Designing an antibody Fv against the nitrite reductase small subunit

The binder covers a patch of loops and short strands on the small subunit of nitrite reductase (NAD(P)H) from Gammaproteobacteria. Much of this surface lies toward the C-terminus, where acidic side chains sit among aromatic and aliphatic ones.

Target sequence: MSQLTSNDGQPNWVKVADKSQLFPNTGVCALVNQQQIAIFWDQHKDQLFAVSNYCPFSKANVLSRGLIGDYQGQSMLAAPTYKQRFNLETGECFDDEHVSIAVYPIKESNGEILIAA

Starting Fv: VH: EVQLVQSGAEVKKPGASVKVSCKASGYTSTGFYMHWVRQAPGQGLEWIGGIITITGETKYRQKFQGRVTMTADTSTSTVYMELSSLRSEDTAVYYCARRMRVRSPVYTSPPFAVWGQGTLVTVSS VL: DVQVTQSPSSLSASVGDRVTITCRSSQSVLNEYGVNPLSWYLHKPGKAPQLLIYEASKRASGVPDRFSGSGSGTDFTLTISSLQPEDFATYYCMQSGKDPRTFGQGTKVEIK

Co-folded model of the target and the binder:
């Protein structure tokens, strides 16, 4: 088990999946540095998003089960159950300005999915 | 890497309006909260209000309600704040400010991490 | 509105001194998640404010270790453990847990 660290402020990228293991528009959960991270592939825009799996409204690790969509050009996540809407790029909640979820850098490199957490 | 660049200084007469712009660069998202804060000479910082850029939804501090209008142009990543019925007390440096990105699994009420350079608005008779 | 009062309004200190600034809110800002949305900013004339501390005690990216924050509920403290020449500025706390967001009146730190 490798431990990911950075002492100079540069992100440390961790492989979490091969691109072929993602499903379009369906969230998957990965464990990165002991944090549950929800990963979404928006196939329409061909974009990847990584956010905390923890939903502050339901107080449970459920955001990978949420639905992604588009709100006037902005990729959005609707939480399970109560449907609060989160900006997938910023983590900001459209339904409560005082609530946000963590977002993480994510990229595809050579068919691999990498997250910096 | 996000930068906020504001429009230049303005000199206005009492009763006029001013519209200050704030352009975000180095940023790919069109949906975000933008806030405005001012500092009058010799005074502390004062929050004016904020806007969700993609929806246009706004919140204003009560004392500015009816005099302030915030709008956004998502195609240019620019937010505007217009203050009407200007008084000498509205002389201030006006800042746009962006909330900090969340870095942990649970956060609420993020602080302002990125600020524009400020726009001096002078209201003189 | 939640009123936020800083103490002192100004102070003079030498390089190397430990400086403590307090911030008191008129009502608790502790939220249901156990977080205090209380932040500290450094502000120099002609420059934009700079975030130092958020959530009462967390240091923002790039902020030197000499800055630390503590407190919960209504009483908060910013500490500069060893004052440096570049720390001459006015410091503000802000609560963001209750609408409207409110700033303290500021503390001017002068270096001799």
């Amino acid at each position: 088990m490798s431990q990911l660290t950075s002492n100079d402020g540069q992100p440390n990228w961790v492989k979490v999946a091969d691109k072929s293991q993602l499903f379009p528009n369906t969230g998957v959960c990965a464990l990165v540095n002991q944090q549950q991270i929800a990963i979404f592939w928006d196939q329409h825009k061909d974009q990847l998003f990584a956010v905390s799996n923890y939903c502050p409204f339901s107080k449970a690790n459920v955001l990978s089960r949420g639905l992604i969509g588009d709100y006037q050009g902005q990729s959005m996540l609707a939480a399970p159950t109560y449907k609060q809407r989160f900006n997938l790029e910023t983590g900001e909640c459209f339904d409560d300005e005082h609530v946000s979820i963590a977002v993480y850098p994510i990229k595809e490199s050579n068919g691999e999915i990498l997250i910096a957490a | 890497e996000v930068q906020l660049v504001q429009s230049g200084a303005e000199v206005k007469k009492p009763g006029a309006s001013v519209k200050v712009s704030c352009k975000a660069s180095g940023y790919t998202s069109t949906g975000f909260y933008m806030h405005w804060v001012r500092q009058a000479p010799g005074q502390g910082l004062e929050w004016i209000g904020g806007i969700i850029t993609i929806t246009g939804e706004t919140k204003y501090r009560q004392k500015f309600q009816g005099r302030v209008t915030m709008t956004a142009d998502t195609s240019t990543s620019t937010v505007y704040m217009e203050l009407s019925s200007l008084r000498s007390e509205d002389t201030a440096v006006y800042y746009c400010a962006r909330r900090m990105r969340v870095r942990s699994p649970v956060y609420t009420s993020p602080p302002f991490a990125v600020w524009g350079q400020g726009t001096l608005v002078t209201v003189s008779s | 509105d939640v009123q936020v009062t800083q103490s002192p309004s100004s102070l003079s200190a030498s390089v190397g001194d430990r400086v403590t600034i307090t911030c008191r809110s008129s009502q608790s800002v502790l939220n249901e998640y156990g977080v205090n949305p209380l932040s500290w900013y450094l502000h120099k004339p002609g420059k934009a404010p700079q975030l130092l501390i958020y959530e009462a005690s967390k240091r923002a990216s790039g902020v030197p270790d000499r800055f630390s924050g503590s407190g919960s509920g209504t009483d908060f403290t910013l500490t500069i453990s060893s004052l440096q020449p570049e720390d001459f500025a006015t410091y503000y706390c802000m609560q963001s847990g209750k609408d409207p967001r409110t700033f303290g009146q500021g503390t001017k730190v002068e270096i001799k």

Every structure and binding effect described here comes from computation rather than experiment. Numbering is sequential along each chain. Binder residues carry VH or VL, and unprefixed residues belong to the target.

At the start, VH R99 forms a salt bridge with E92, while VH K59 and VL R101 pair with E97. VH Y33 lies against both glutamates, and CDR-H2 rests on Y71 and Q72. Each step mutates the current lead and is compared with it.

1. What does VH I52N with VL Y33F do? The pair is predicted to be neutral. In CDR-L1, phenylalanine still rests on P56 but lacks the hydroxyl that bonded to its backbone. VH 52, in CDR-H2, only grazes F94 with either side chain. The starting design remains the current lead.

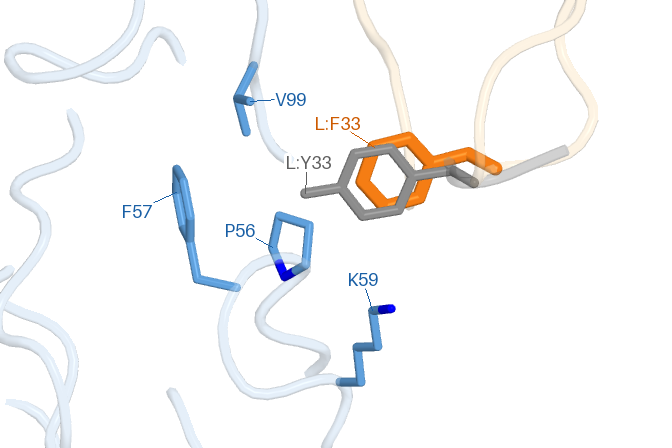
VL Y33F is shown with the old side chain in gray, the new one in orange, and target P56, F57, K59 and V99 in blue. Each close-up shows one of several predicted models, with close polar atoms joined by dashes; some don't hold up in repeat predictions, and the text doesn't count them.

2. How does VH Y107N with VL Y33L fare? It ranks about the same and is not kept. VL L33 loses steady contact with P56, and VH 107 in CDR-H3 stays marginal near V99 and S100. New hydrogen bonds elsewhere, to E97 and Q72, may offset the loss.

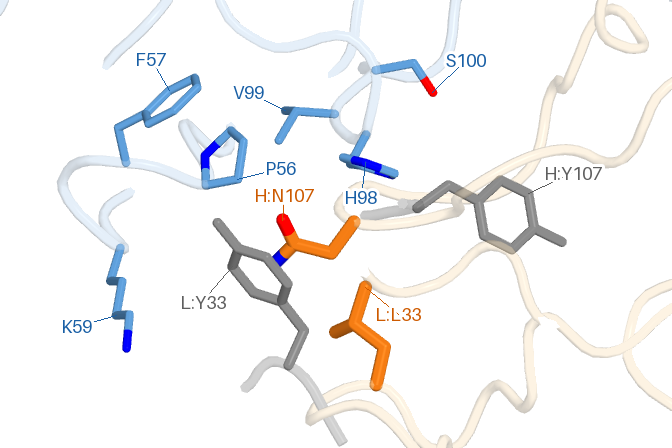
VH Y107N and VL Y33L appear with target P56, F57, K59, H98, V99 and S100.

3. What follows from VH G31R/P105L with VL R101Y? Predicted affinity falls sharply. The variant cannot be placed reliably, so its contacts are unknown. Tyrosine cannot replace the salt bridge from VL R101 to E97, and the larger VH residues may crowd sites that only skimmed the target, but the cause is not isolated.

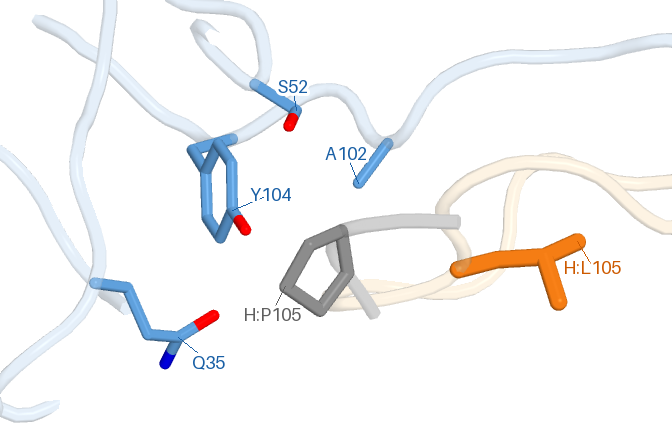
VH P105L, with the variant laid onto the earlier design's pose, is shown by target Q35, S52, A102 and Y104.

4. What is the effect of VH I54V/R101I? It is predicted to be beneficial and becomes the current lead. VH V54 keeps the packing on Y71 and Q72 and adds F94. In CDR-H3, VH 101 trades a hydrogen bond to the E89 backbone for packing against T90. Compact, branched side chains plausibly suit both sites, though either mutation could supply the gain.

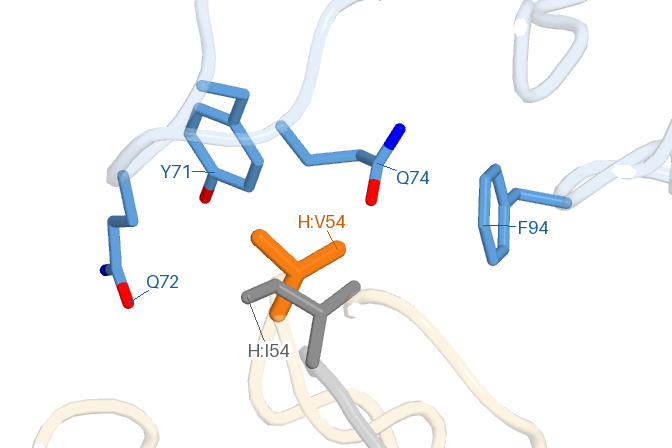
VH I54V is shown among target Y71, Q72, Q74 and F94.

5. How does VH I52F/V54S compare? It ranks worse. Phenylalanine lies against F94 as isoleucine did, but VH S54 gives up the packing on Y71, Q72 and F94. Serine is probably too small and polar for this partly aromatic patch, and new CDR-H1 hydrogen bonds to E89 do not make up the difference.

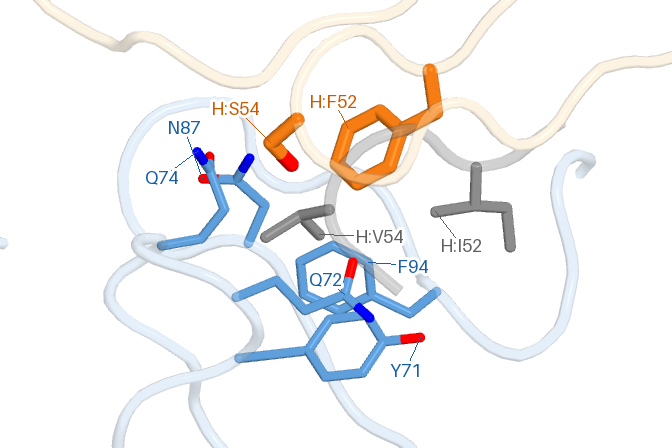
VH I52F/V54S appears with target Y71, Q72, Q74, N87 and F94.

6. What happens with VH T30H/R103A and VL Y33E? The combination is expected to hurt. VH 30 in CDR-H1 loses its hydrogen bond to Q74, while VH 103 stays in slight contact near A102. VL E33 gains a salt bridge with target K59, a reminder that a new charge pair does not ensure a better design.

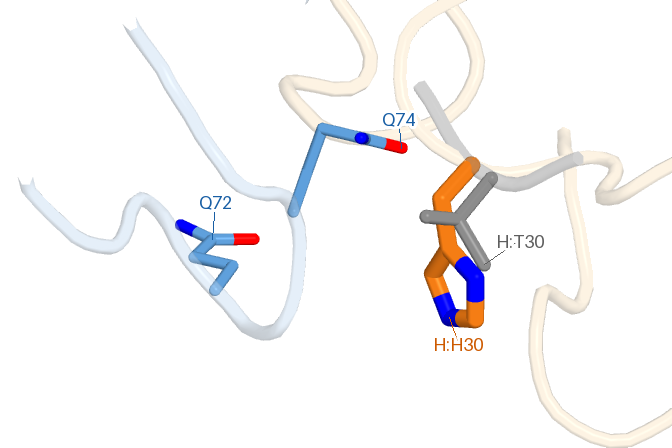
VH T30H is shown beside target Q72 and Q74.

7. What does VH S29N/P110N bring? It is predicted to destabilize the complex. VH N29 keeps contact with E89 and adds Q74, while VH N110 merely brushes E97 and H98. Neighboring VH S109 loses its hydrogen bond to H98. The proline had no steady target contact, but it may help shape CDR-H3.

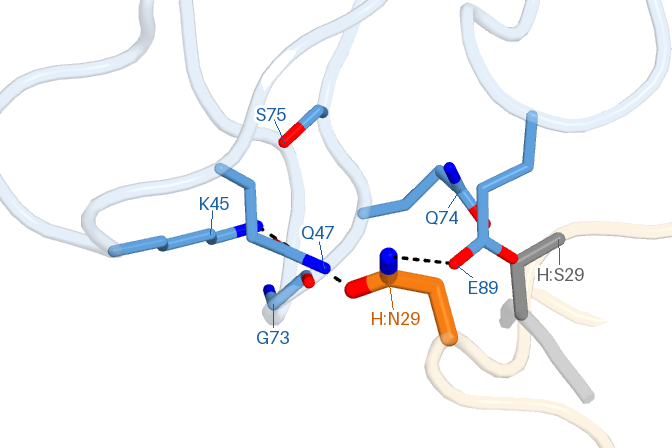
VH S29N, with the old binder laid onto the new pose, appears with target residues including Q74 and E89.

8. How does VH I101P/S104L turn out? It ranks far worse, and no dependable bound structure emerges. In the current lead, VH I101 rests on T90 and VH S104 skims S100, I101 and A102. Proline could distort CDR-H3, or leucine could be too bulky there.

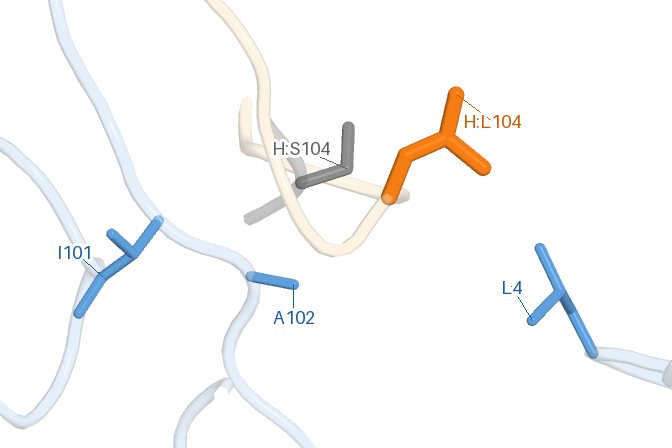
VH S104L is drawn with target L4, I101 and A102.

9. What comes of VH V54L/S104R with VL R101E? Predicted affinity falls. In CDR-L3, the salt bridge to E97 gives way to two nearby negative charges, a likely penalty. VH R99 also loses its E92 salt bridge and its bond to the E97 backbone. VH L54 exchanges F94 for Q74, and VH R104 makes little contact.

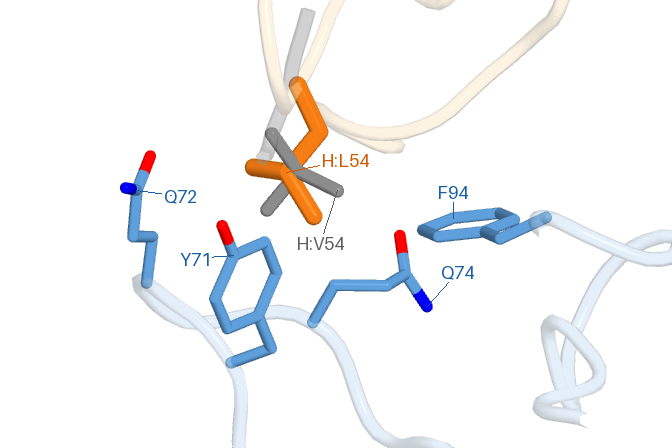
VH V54L is shown among target Y71, Q72, Q74 and F94.

10. What is the result of VH G31Q/S109G? It is predicted to be deleterious. VH G31 lay lightly against Q74, N87, E92 and F94, whereas glutamine grazes only Q74. VH G109 still bonds to H98, now backbone to backbone. Perhaps CDR-H1 needs glycine to approach closely, or the serine hydroxyl matters; the contacts do not settle it.

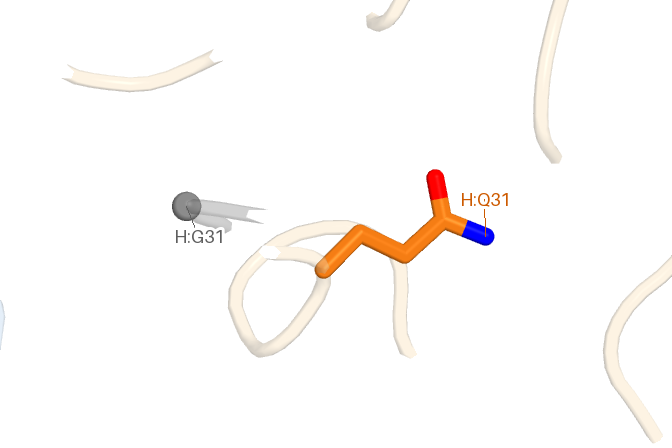
VH G31Q is shown with the old binder laid onto the new pose and no target residue near enough to draw.

11. How does VH F32L/V106Q perform? Predicted affinity is about unchanged, and the pair is not kept. Where phenylalanine only brushed T90 and E92, VH L32 packs against E92 and F94 and bonds to E92 through its backbone. VH 106 loses a faint contact with S100. The added contacts bring no clear net gain.

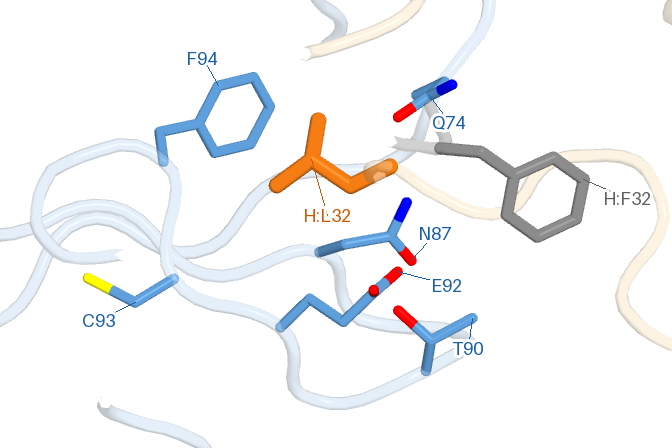
VH F32L appears with target Q74, N87, T90, E92, C93 and F94.

12. What does VH F32L/V102L with VL P37V do? The set is predicted to stabilize the complex and becomes the current lead. VH L32 again bonds to E92 and nestles against E92 and F94, now also N87. VH 102, previously without steady contact, lies on S100 and forms a backbone hydrogen bond with V103. VL 37 has no steady contact before or after. Elsewhere, hydrogen bonds appear to E89, Q74 and Q72, and one to H98 is lost. Since VH F32L was part of a neutral pair in step 11, the accompanying mutations probably matter, but none is tested alone.

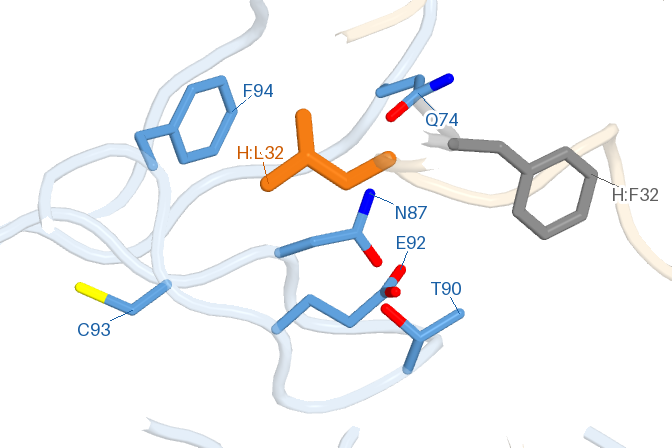
VH F32L is drawn among target Q74, N87, T90, E92, C93 and F94.

13. What follows from VH S104Y/V106N? It is expected to hurt badly. Both positions remain marginal, near A102 and S100 respectively. However, hydrogen bonds from VH R103 to V103, VH T108 to S100 and VH S29 to E89 disappear, while VH S109 regains one to H98. This suggests that CDR-H3 shifts out of alignment with the target backbone.

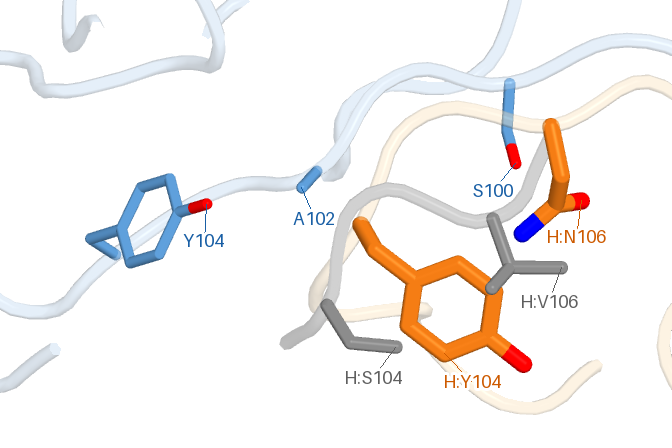
VH S104Y/V106N is shown with target S100, A102 and Y104.

14. How does VH T30I/R98H/S109N fare? Predicted affinity falls steeply. Local changes explain little: VH 30 and VH 98 stay peripheral, and VH N109 still bonds to H98, though no longer backbone to backbone. The VH R103 and VH T108 hydrogen bonds vanish again, along with VH P110 packing on S100, so a disturbed CDR-H3 is a plausible cause.

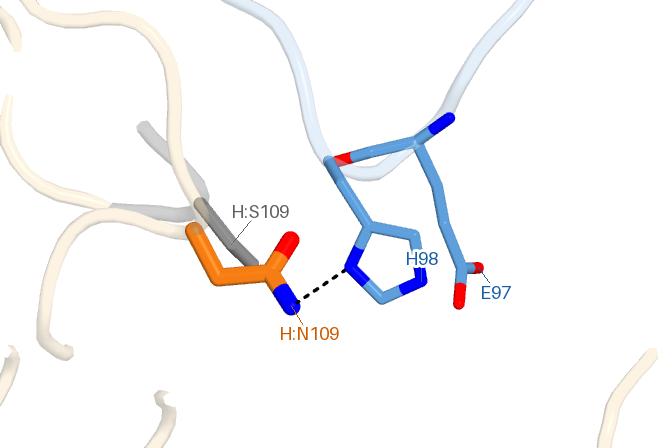
VH S109N appears beside target E97 and H98.

The best design comes from step 12 and carries VH F32L/I54V/R101I/V102L with VL P37V. It ranks far better than the start, and its interface is predicted with moderate confidence.

Final Fv: VH: EVQLVQSGAEVKKPGASVKVSCKASGYTSTGLYMHWVRQAPGQGLEWIGGIITVTGETKYRQKFQGRVTMTADTSTSTVYMELSSLRSEDTAVYYCARRMILRSPVYTSPPFAVWGQGTLVTVSS VL: DVQVTQSPSSLSASVGDRVTITCRSSQSVLNEYGVNVLSWYLHKPGKAPQLLIYEASKRASGVPDRFSGSGSGTDFTLTISSLQPEDFATYYCMQSGKDPRTFGQGTKVEIK

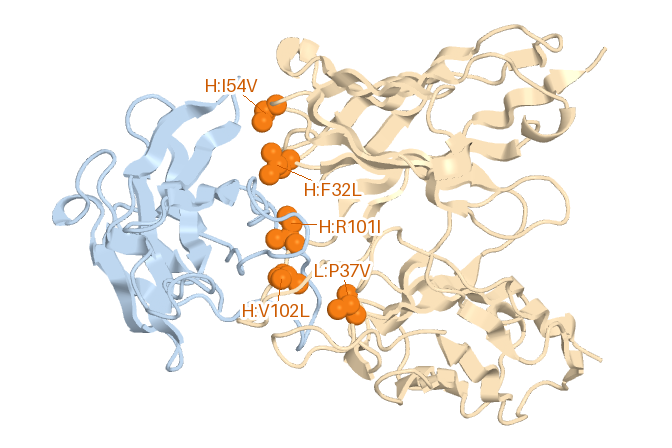
The whole final complex shows the target in pale blue, the binder in pale orange, and side chains that differ from the start as orange spheres.

For this target, the predictions favor positive charges facing the acidic center: VH R99 at E92, and VH K59 and VL R101 at E97, with aromatic VH Y33 across both. Around them, they favor aliphatic side chains, judged in combination: valine at VH 54 for Y71 and F94, leucine at VH 32 for E92 and F94, isoleucine at VH 101 for T90, and leucine at VH 102 for S100. They also favor a CDR-H3 that hydrogen bonds to the backbone of H98, S100 and V103, with VH Y107 lying against Y54 and P56.

The features to avoid, each seen only alongside other mutations, are an acid facing E97, a small polar residue at VH 54, larger residues in place of VH G31 or VH S104, and prolines added to or removed from CDR-H3.